# Antibody Fv design against the corrinoid protein MtmC2

The target was monomethylamine corrinoid protein 2 (MtmC2) from Methanosarcina mazei. The site spanned several helices and adjoining loops, with a hydrophobic patch bordered by charged residues.

Target sequence: MTNTEIFNKLTNAIVTQDIAGCAKLTQEALDAGISPLDIITKGLSPGMKIIGDKFEAAEIFLPQIMMSGKAMSSAMEILTPELEKTKVEGEEGTGLAITFVAEGDIHDIGHRLVTTMLGANGFDILDLGVDVLNETVIEEAAKRKGQKIILVGSALMTTSMLGQKDLMDRLREENLRDSVKCMFGGAPVSDKWIDEIGADATAENAAEAAKVALNVMK

Starting Fv: VH: QVQLVESGGGVVQPGRSLRLSCAASGFTFSRYAMHWVRQAPGKGLEWVAVISFHGDYKYSVDSVKGRFTISRDNSKNTLFLQMNSLRAEDTAVYYCARYTWDSGAFDVWGQGTTVTVSS VL: QSVLTQPPSVSAAPGQKVTISCSGSSSNIGKNYVYWYQQLPGTAPKLLIYDNNKRPSGIPDRFSGSKSGTSTTLGITGLQTGDEADYYCGAWDSSLSAWVFGGGTKLTVL

Predicted complex (target, then binder):
Amino acid sequence: MTNTEIFNKLTNAIVTQDIAGCAKLTQEALDAGISPLDIITKGLSPGMKIIGDKFEAAEIFLPQIMMSGKAMSSAMEILTPELEKTKVEGEEGTGLAITFVAEGDIHDIGHRLVTTMLGANGFDILDLGVDVLNETVIEEAAKRKGQKIILVGSALMTTSMLGQKDLMDRLREENLRDSVKCMFGGAPVSDKWIDEIGADATAENAAEAAKVALNVMK
Amino acid sequence: QVQLVESGGGVVQPGRSLRLSCAASGFTFSRYAMHWVRQAPGKGLEWVAVISFHGDYKYSVDSVKGRFTISRDNSKNTLFLQMNSLRAEDTAVYYCARYTWDSGAFDVWGQGTTVTVSS
Amino acid sequence: QSVLTQPPSVSAAPGQKVTISCSGSSSNIGKNYVYWYQQLPGTAPKLLIYDNNKRPSGIPDRFSGSKSGTSTTLGITGLQTGDEADYYCGAWDSSLSAWVFGGGTKLTVL
Repeated sequence: MTNTEIFNKLTNAIVTQDIAGCAKLTQEALDAGISPLDIITKGLSPGMKIIGDKFEAAEIFLPQIMMSGKAMSSAMEILTPELEKTKVEGEEGTGLAITFVAEGDIHDIGHRLVTTMLGANGFDILDLGVDVLNETVIEEAAKRKGQKIILVGSALMTTSMLGQKDLMDRLREENLRDSVKCMFGGAPVSDKWIDEIGADATAENAAEAAKVALNVMK
Repeated sequence: QVQLVESGGGVVQPGRSLRLSCAASGFTFSRYAMHWVRQAPGKGLEWVAVISFHGDYKYSVDSVKGRFTISRDNSKNTLFLQMNSLRAEDTAVYYCARYTWDSGAFDVWGQGTTVTVSS
Repeated sequence: QSVLTQPPSVSAAPGQKVTISCSGSSSNIGKNYVYWYQQLPGTAPKLLIYDNNKRPSGIPDRFSGSKSGTSTTLGITGLQTGDEADYYCGAWDSSLSAWVFGGGTKLTVL
């Protein structure tokens, strides 16, 4: 079985809520010598993008996306120990990552993956979860003014991207913009959009997000 | 202490309405999807409905779709089930249940509130 | 009829071991994780086993779960009279797009 065939099967397992199959295929991919990063970025994450697009189009509903999320979580239980073997230890703390999924967006799995990867790379984590109001993000950042903070927002639907602009505008209005770094990811998010809203960075996938966040916090 | 407490059950005639409430305490309510699960007398468990963390997304099983509406008020830590056009087969103990994405399970249940639909 | 099939009752003496079976299909147990719930008389269900074989904090290790193919088994060792309850298996069903449960098994400790 080629690596492309394995990745396609992993993607399909996510899309069809095949939780046991996803875990099995993930272990088989590891046993075949495929890196945890490639399994995530080429197999699992594309599945979550497909399921998110279907959810936005009302082709699937809340229970199906919740179960695709469980399939991803079962794979990450296998992959997280392997990722931690390559962890670089931070001495004084890399900083606090405040992770969240924008209001009106329920794509929890990309969020969990980003959060896991950030923790594995030495960040302290404040995980706000999904469907998070911008006001909540502002409040948590304001409480911790003076700390090394990166806000890591996942906007996985086109409709939730406008909330990123609102967050950036409100950070400026509250005099918090210079107190935090801001990184946004997700399928609709582009470098042009990041520049337009005045954020610090984006990444193509969750594993790259951790590398980008480390660089931004230097 | 993590706790869920249902209320609002009662005896009603077919075609009438009831609104169930579930008061949550001891945890950050807005971080959890919430469910209703029911149990008819002498029968097993039946999943009824789910609502997302802030209420933007909802889903109900076909047998109650269009009749039951799940909702929540996070400022009051309260989950609701509006039950319209009640039928005899809706007679059950109704439980609210907390769902965690990590376990994929209904990890905290309330004590239940009884709904009886009879002539 | 329940989507998942359990025996209606099982019994064993205090101190003995009992197993409770649960059978499903490829669309539920075959693809998805299995959960077990304990319902003591007159009370709400309580999560006993999640993700096939994991125990929540506070559940003693004399409760165990296993899964093979489209079937799952709850094992209880060192039976106590306080274990008399109804036991339900549960899983997501991908074809029905619903959480489904067994009909329940009444455990009697004689």

All structures and binding effects described here were computed, not measured. Binder residues carry H: or L: for the heavy or light chain, and target residues have no prefix. Numbering is sequential along each chain.

In the starting model, H:V50, H:Y99, L:W92 and L:W99 lay against the patch formed by L62, P63, M66 and M67. Each mutant was built on the best design so far and compared with it.

## 1. Three adjacent CDR-H3 residues

H:T100→Y, H:W101→H and H:D102→Y together were predicted to diminish binding severely. Originally, H:W101 had rested on M66 and I106, H:D102 had formed a salt bridge with R112, and H:T100 had made no lasting contact. The mutant could not be placed reliably on the target, so its contacts offered no explanation. It was dropped.

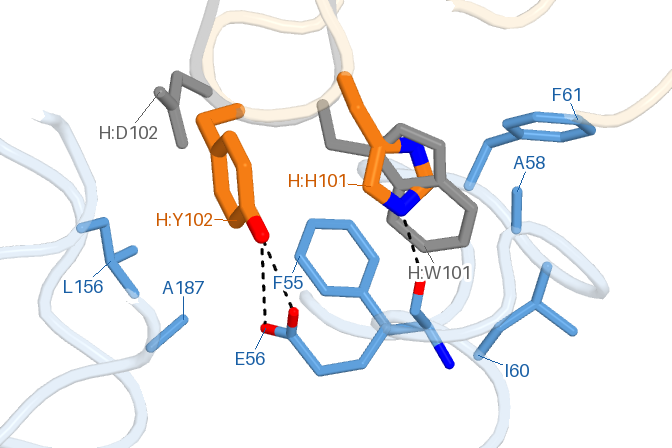
H:W101→H and H:D102→Y with F55, F61 and L156, the old binder overlaid on the new pose (old side chains gray, new orange, target blue). Only one of the repeated predictions is pictured each time, with dashes for its possible hydrogen bonds; the text goes by what most predictions agree on, which may be fewer bonds.

## 2. A pair in CDR-H3

The mutant carrying H:D102→Y and H:G104→A scored below the starting design and was discarded. The tyrosine kept a backbone hydrogen bond to K70 but replaced the R112 salt bridge with packing, while the alanine settled against K70. H:R31 gained hydrogen bonds to the backbone of D127 and L128, but H:W101 and L:W99 both left M66. In this background, the lost charge pair and methionine packing may have outweighed the gains.

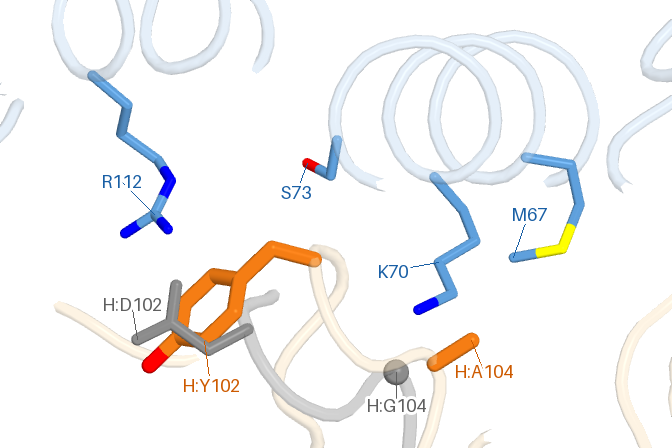
H:D102→Y and H:G104→A with M67, K70, S73 and R112.

## 3. An aspartate in CDR-H3

On its own, H:W101→D was predicted to be neutral and was not adopted. The tryptophan's packing against M66 and I106 gave way to a carboxylate near the similarly charged D108. New hydrogen bonds, from H:S52 to D105 and from H:R31 to the L128 backbone, may have compensated.

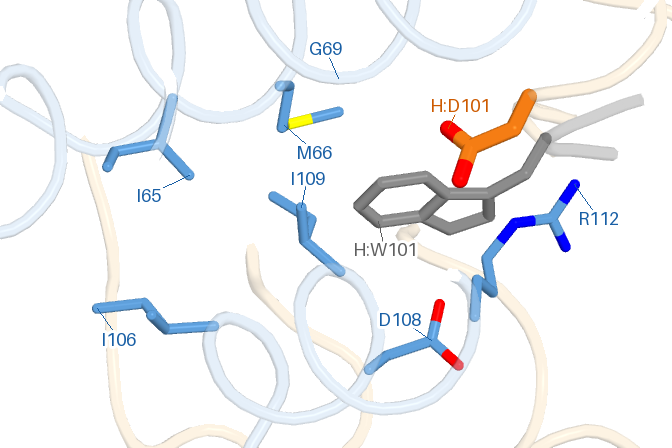
H:W101→D with M66, I106, D108 and R112.

## 4. Serine and aromatics in CDR-H3

Combining H:T100→S, H:W101→F and H:D102→Y was predicted to weaken binding, so the starting design stayed. The phenylalanine lay against G69, K70, S73 and R112 instead of M66 and I106. H:Y102 retained the backbone bond to K70, and neither residue at H:100 engaged the target. Losing the R112 salt bridge was a plausible cost, though it was not isolated.

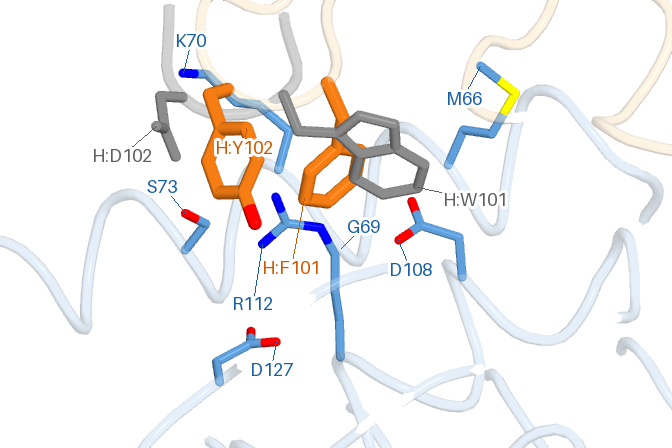
H:W101→F and H:D102→Y with M66, G69, K70, S73 and R112.

## 5. A threonine in CDR-L3

L:S97→T was predicted to strengthen binding, and this mutant became the best design so far. Serine had hydrogen-bonded to Q64, whereas threonine leaned on P63. Its extra methyl group probably suited the nonpolar proline ring well enough, in this setting, to repay the lost bond.

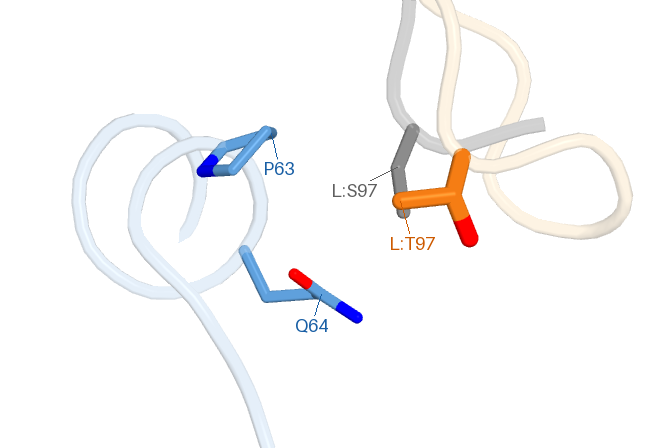
L:S97→T with P63 and Q64.

## 6. CDR-H3 and CDR-L3 together

H:D102→Y, H:G104→A and L:W92→Y were predicted to boost binding slightly, and all were carried forward. H:Y102 again gave up the R112 salt bridge while keeping the backbone bond to K70, and H:A104 packed against that lysine. L:Y92 covered P63 and M67 as tryptophan had. Elsewhere, H:W101 left M66 and gained K70 and D108, and L:K31 bonded to the T16 backbone.

The same heavy-chain pair had been unfavorable in mutant 2. Its effect may therefore have depended on the light chain, or L:Y92 may have offset its cost.

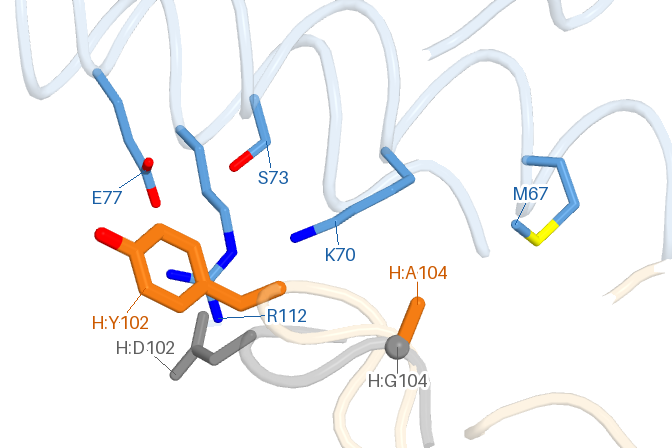
H:D102→Y and H:G104→A with M67, K70, E77 and R112.

## 7. CDR-H1, CDR-H3 and CDR-L3

With H:A33→V, H:W101→D and L:T97→S, the mutant scored level with the best design so far and was set aside. Valine only grazed M66, as alanine had. H:D101 sat near D108, forfeiting the tryptophan's hydrogen bond to it and its broad packing, while L:S97 exchanged P63 for the Q64 bond. New hydrogen bonds to D105 from H:S52 and the H:F53 backbone may have balanced the losses.

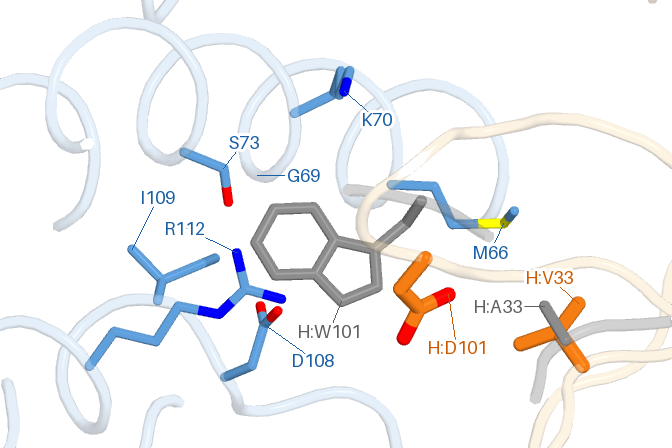
H:W101→D and H:A33→V with M66, K70, D108 and R112.

## 8. Larger side chains in CDR-H1 and CDR-L3

H:A33→V with L:Y92→W was predicted to be neutral, and neither mutation was kept. This time valine reached M66, while tryptophan covered P63 and M67 just as tyrosine had. H:H54 gained contacts with D105 and I106, but H:W101 lost G69, K70 and S73, suggesting a roughly even exchange.

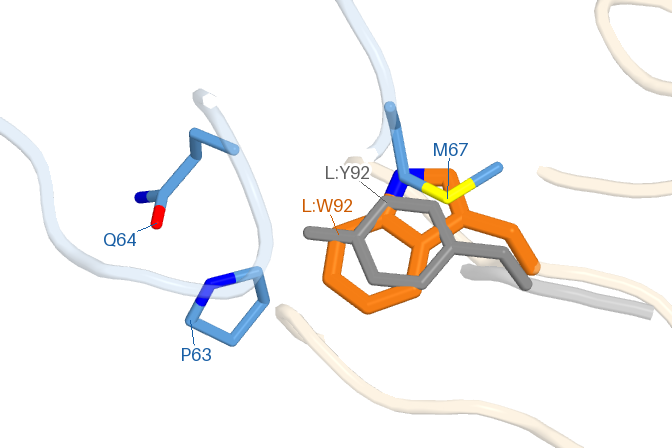
L:Y92→W with P63, Q64 and M67.

## 9. Hydroxyl side chains in both chains

The combination of H:R31→S, H:T100→Y, L:A91→S and L:T97→S was predicted to be deleterious and was dropped. H:S31 hydrogen-bonded to D131, whereas arginine had reached the L128 backbone, and L:S97 again traded P63 for Q64. H:100 and L:91 made no consistent target contact before or after. H:W101 shifted from G69, K70 and S73 to M66, which suggested an altered CDR-H3 placement, but no single mutation could be blamed.

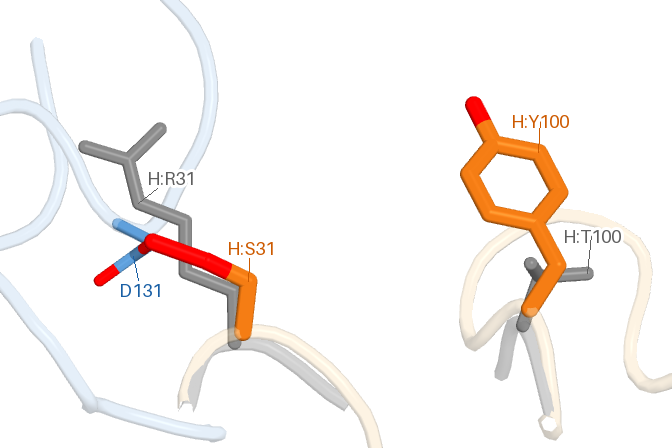
H:R31→S and H:T100→Y with D131, the old binder overlaid on the new pose.

## 10. Smaller side chains in CDR-H3 and CDR-L3

Pairing H:W101→D with L:T97→S left predicted binding essentially unchanged, and the best design so far stood. The aspartate merely brushed K70, where tryptophan had spread across G69, K70, S73, D108, I109 and R112. L:S97 regained Q64 in place of P63. As in mutant 7, H:S52 and H:F53 bonded to D105, perhaps making up for the missing ring.

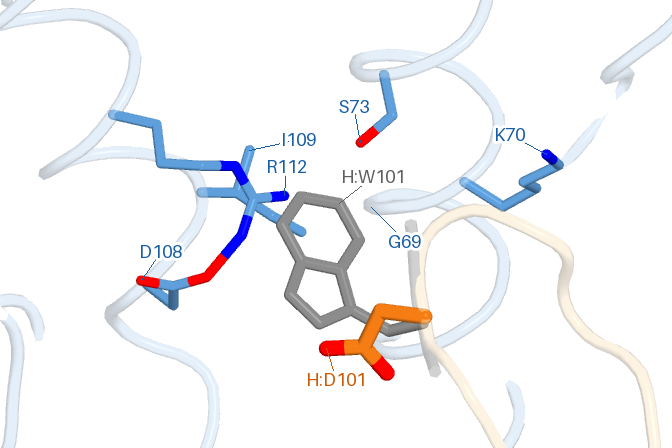
H:W101→D with K70, S73, D108 and R112.

## 11. Polar substitutions across three loops

A mutant with H:S30→R, H:R31→S, H:W101→D, L:G90→Q and L:T97→S scored slightly above the best design so far and replaced it. H:D101 lacked the tryptophan's packing and lay close to D108, but here it formed a salt bridge with R112. L:S97 left P63, and both it and L:Y92 hydrogen-bonded to Q64.

These polar contacts may explain the small gain. The mutations that set this mutant apart from mutant 10 presumably acted indirectly: H:R30 only skimmed D131, as serine had, H:S31 lost the L128 bond, and L:Q90, like glycine, had no stable target contact.

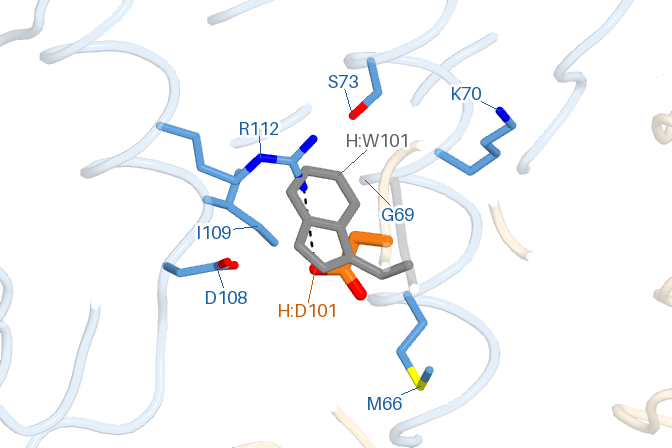
H:W101→D with M66, K70, D108 and R112.

## 12. An asparagine in CDR-L1

L:K31→N was predicted to be neutral, so lysine remained. Asparagine lost the T16 hydrogen bond and the packing against D18, and the bond from L:Y92 to Q64 also disappeared. The main-chain hydrogen bonds with I19 and A20 survived, suggesting that backbone position mattered more here than the side chain.

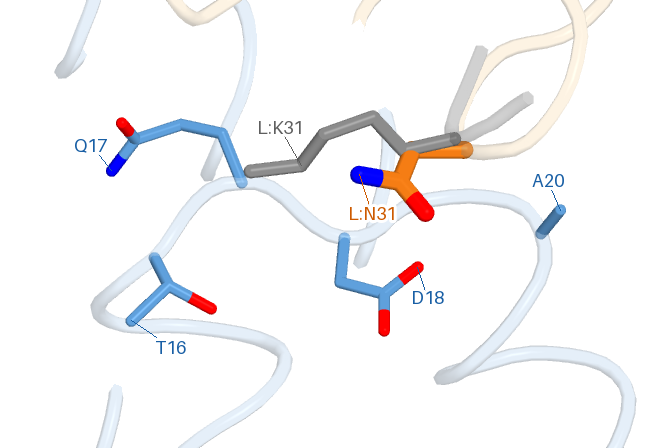
L:K31→N with T16, Q17, D18 and A20.

## 13. Tyrosines in CDR-H3 and CDR-L3

Together, H:Y99→V and L:Y92→F scored far below the best design so far and were rejected. H:Y99 had pressed against M66, while L:Y92 had covered P63 and M67 and bonded to Q64. The mutant gave no trustworthy pose. Because tryptophan had been tolerated at L:92 without the Q64 bond, removing the ring at H:99 seemed the likelier cause, although neither mutation was tested alone.

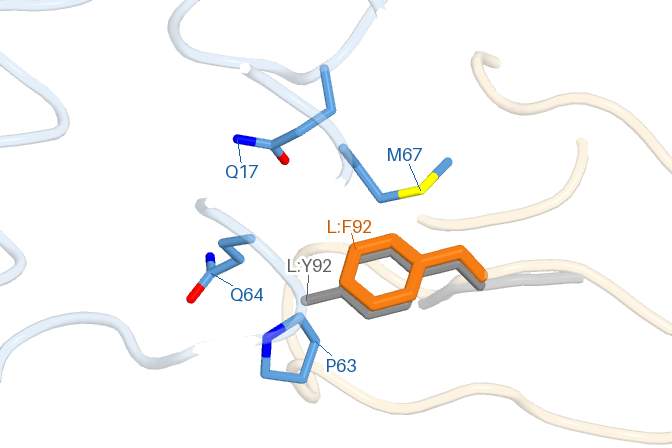
L:Y92→F with P63, Q64 and M67, the old binder overlaid on the new pose.

## 14. Histidine in CDR-H3, tryptophan in CDR-L3

H:T100→H with L:Y92→W scored about the same as the best design so far and was not retained. Histidine, like threonine, found no regular partner on the target. Tryptophan kept M67 and reached Q17 but lost P63 and the Q64 bond. New contacts elsewhere, including H:R30 with the V130 backbone and H:Y57 with M157, may have evened this out.

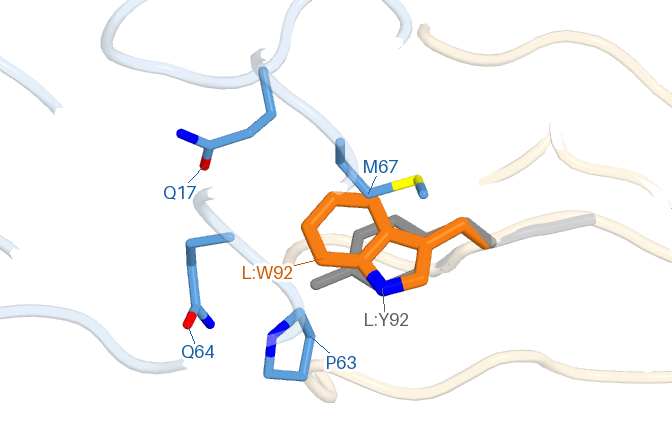
L:Y92→W with Q17, P63, Q64 and M67.

## The resulting design and the target's preferences

Mutant 11 was the best overall: VH: QVQLVESGGGVVQPGRSLRLSCAASGFTFRSYAMHWVRQAPGKGLEWVAVISFHGDYKYSVDSVKGRFTISRDNSKNTLFLQMNSLRAEDTAVYYCARYTDYSAAFDVWGQGTTVTVSS VL: QSVLTQPPSVSAAPGQKVTISCSGSSSNIGKNYVYWYQQLPGTAPKLLIYDNNKRPSGIPDRFSGSKSGTSTTLGITGLQTGDEADYYCQAYDSSLSAWVFGGGTKLTVL

It differed from the start by H:S30→R, H:R31→S, H:W101→D, H:D102→Y, H:G104→A, L:G90→Q and L:W92→Y. It scored far above the starting design, with moderate confidence in the modelled interface.

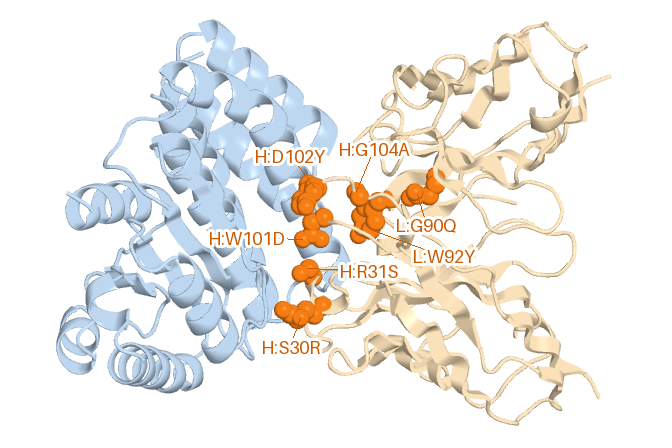
The final complex, with the target pale blue, the binder pale orange and side chains differing from the start as orange spheres.

The predictions favored a largely aromatic cover over L62, P63, M66 and M67, supplied by H:V50, H:Y57, H:Y59, H:Y99, L:W99 and either tyrosine or tryptophan at L:92. A small hydroxyl residue suited L:97. Threonine against P63 gave the only gain traced to a single mutation, though the final design used serine bonded to Q64.

Around that patch, the favored design held K70 with L:D51, L:Y33, H:A104 and the H:Y102 backbone. It also paired L:K54 with E77 and set the L:31 backbone against I19 and A20. H:101 accepted either a broadly packing tryptophan or an aspartate, which could pair with R112 despite nearby D108.

The predictions argued against replacing H:Y99 and L:Y92 together with valine and phenylalanine, and against rewriting H:100 through H:102 at once. Tyrosine at H:100 also appeared only in mutants with weaker predicted binding, though always alongside other mutations.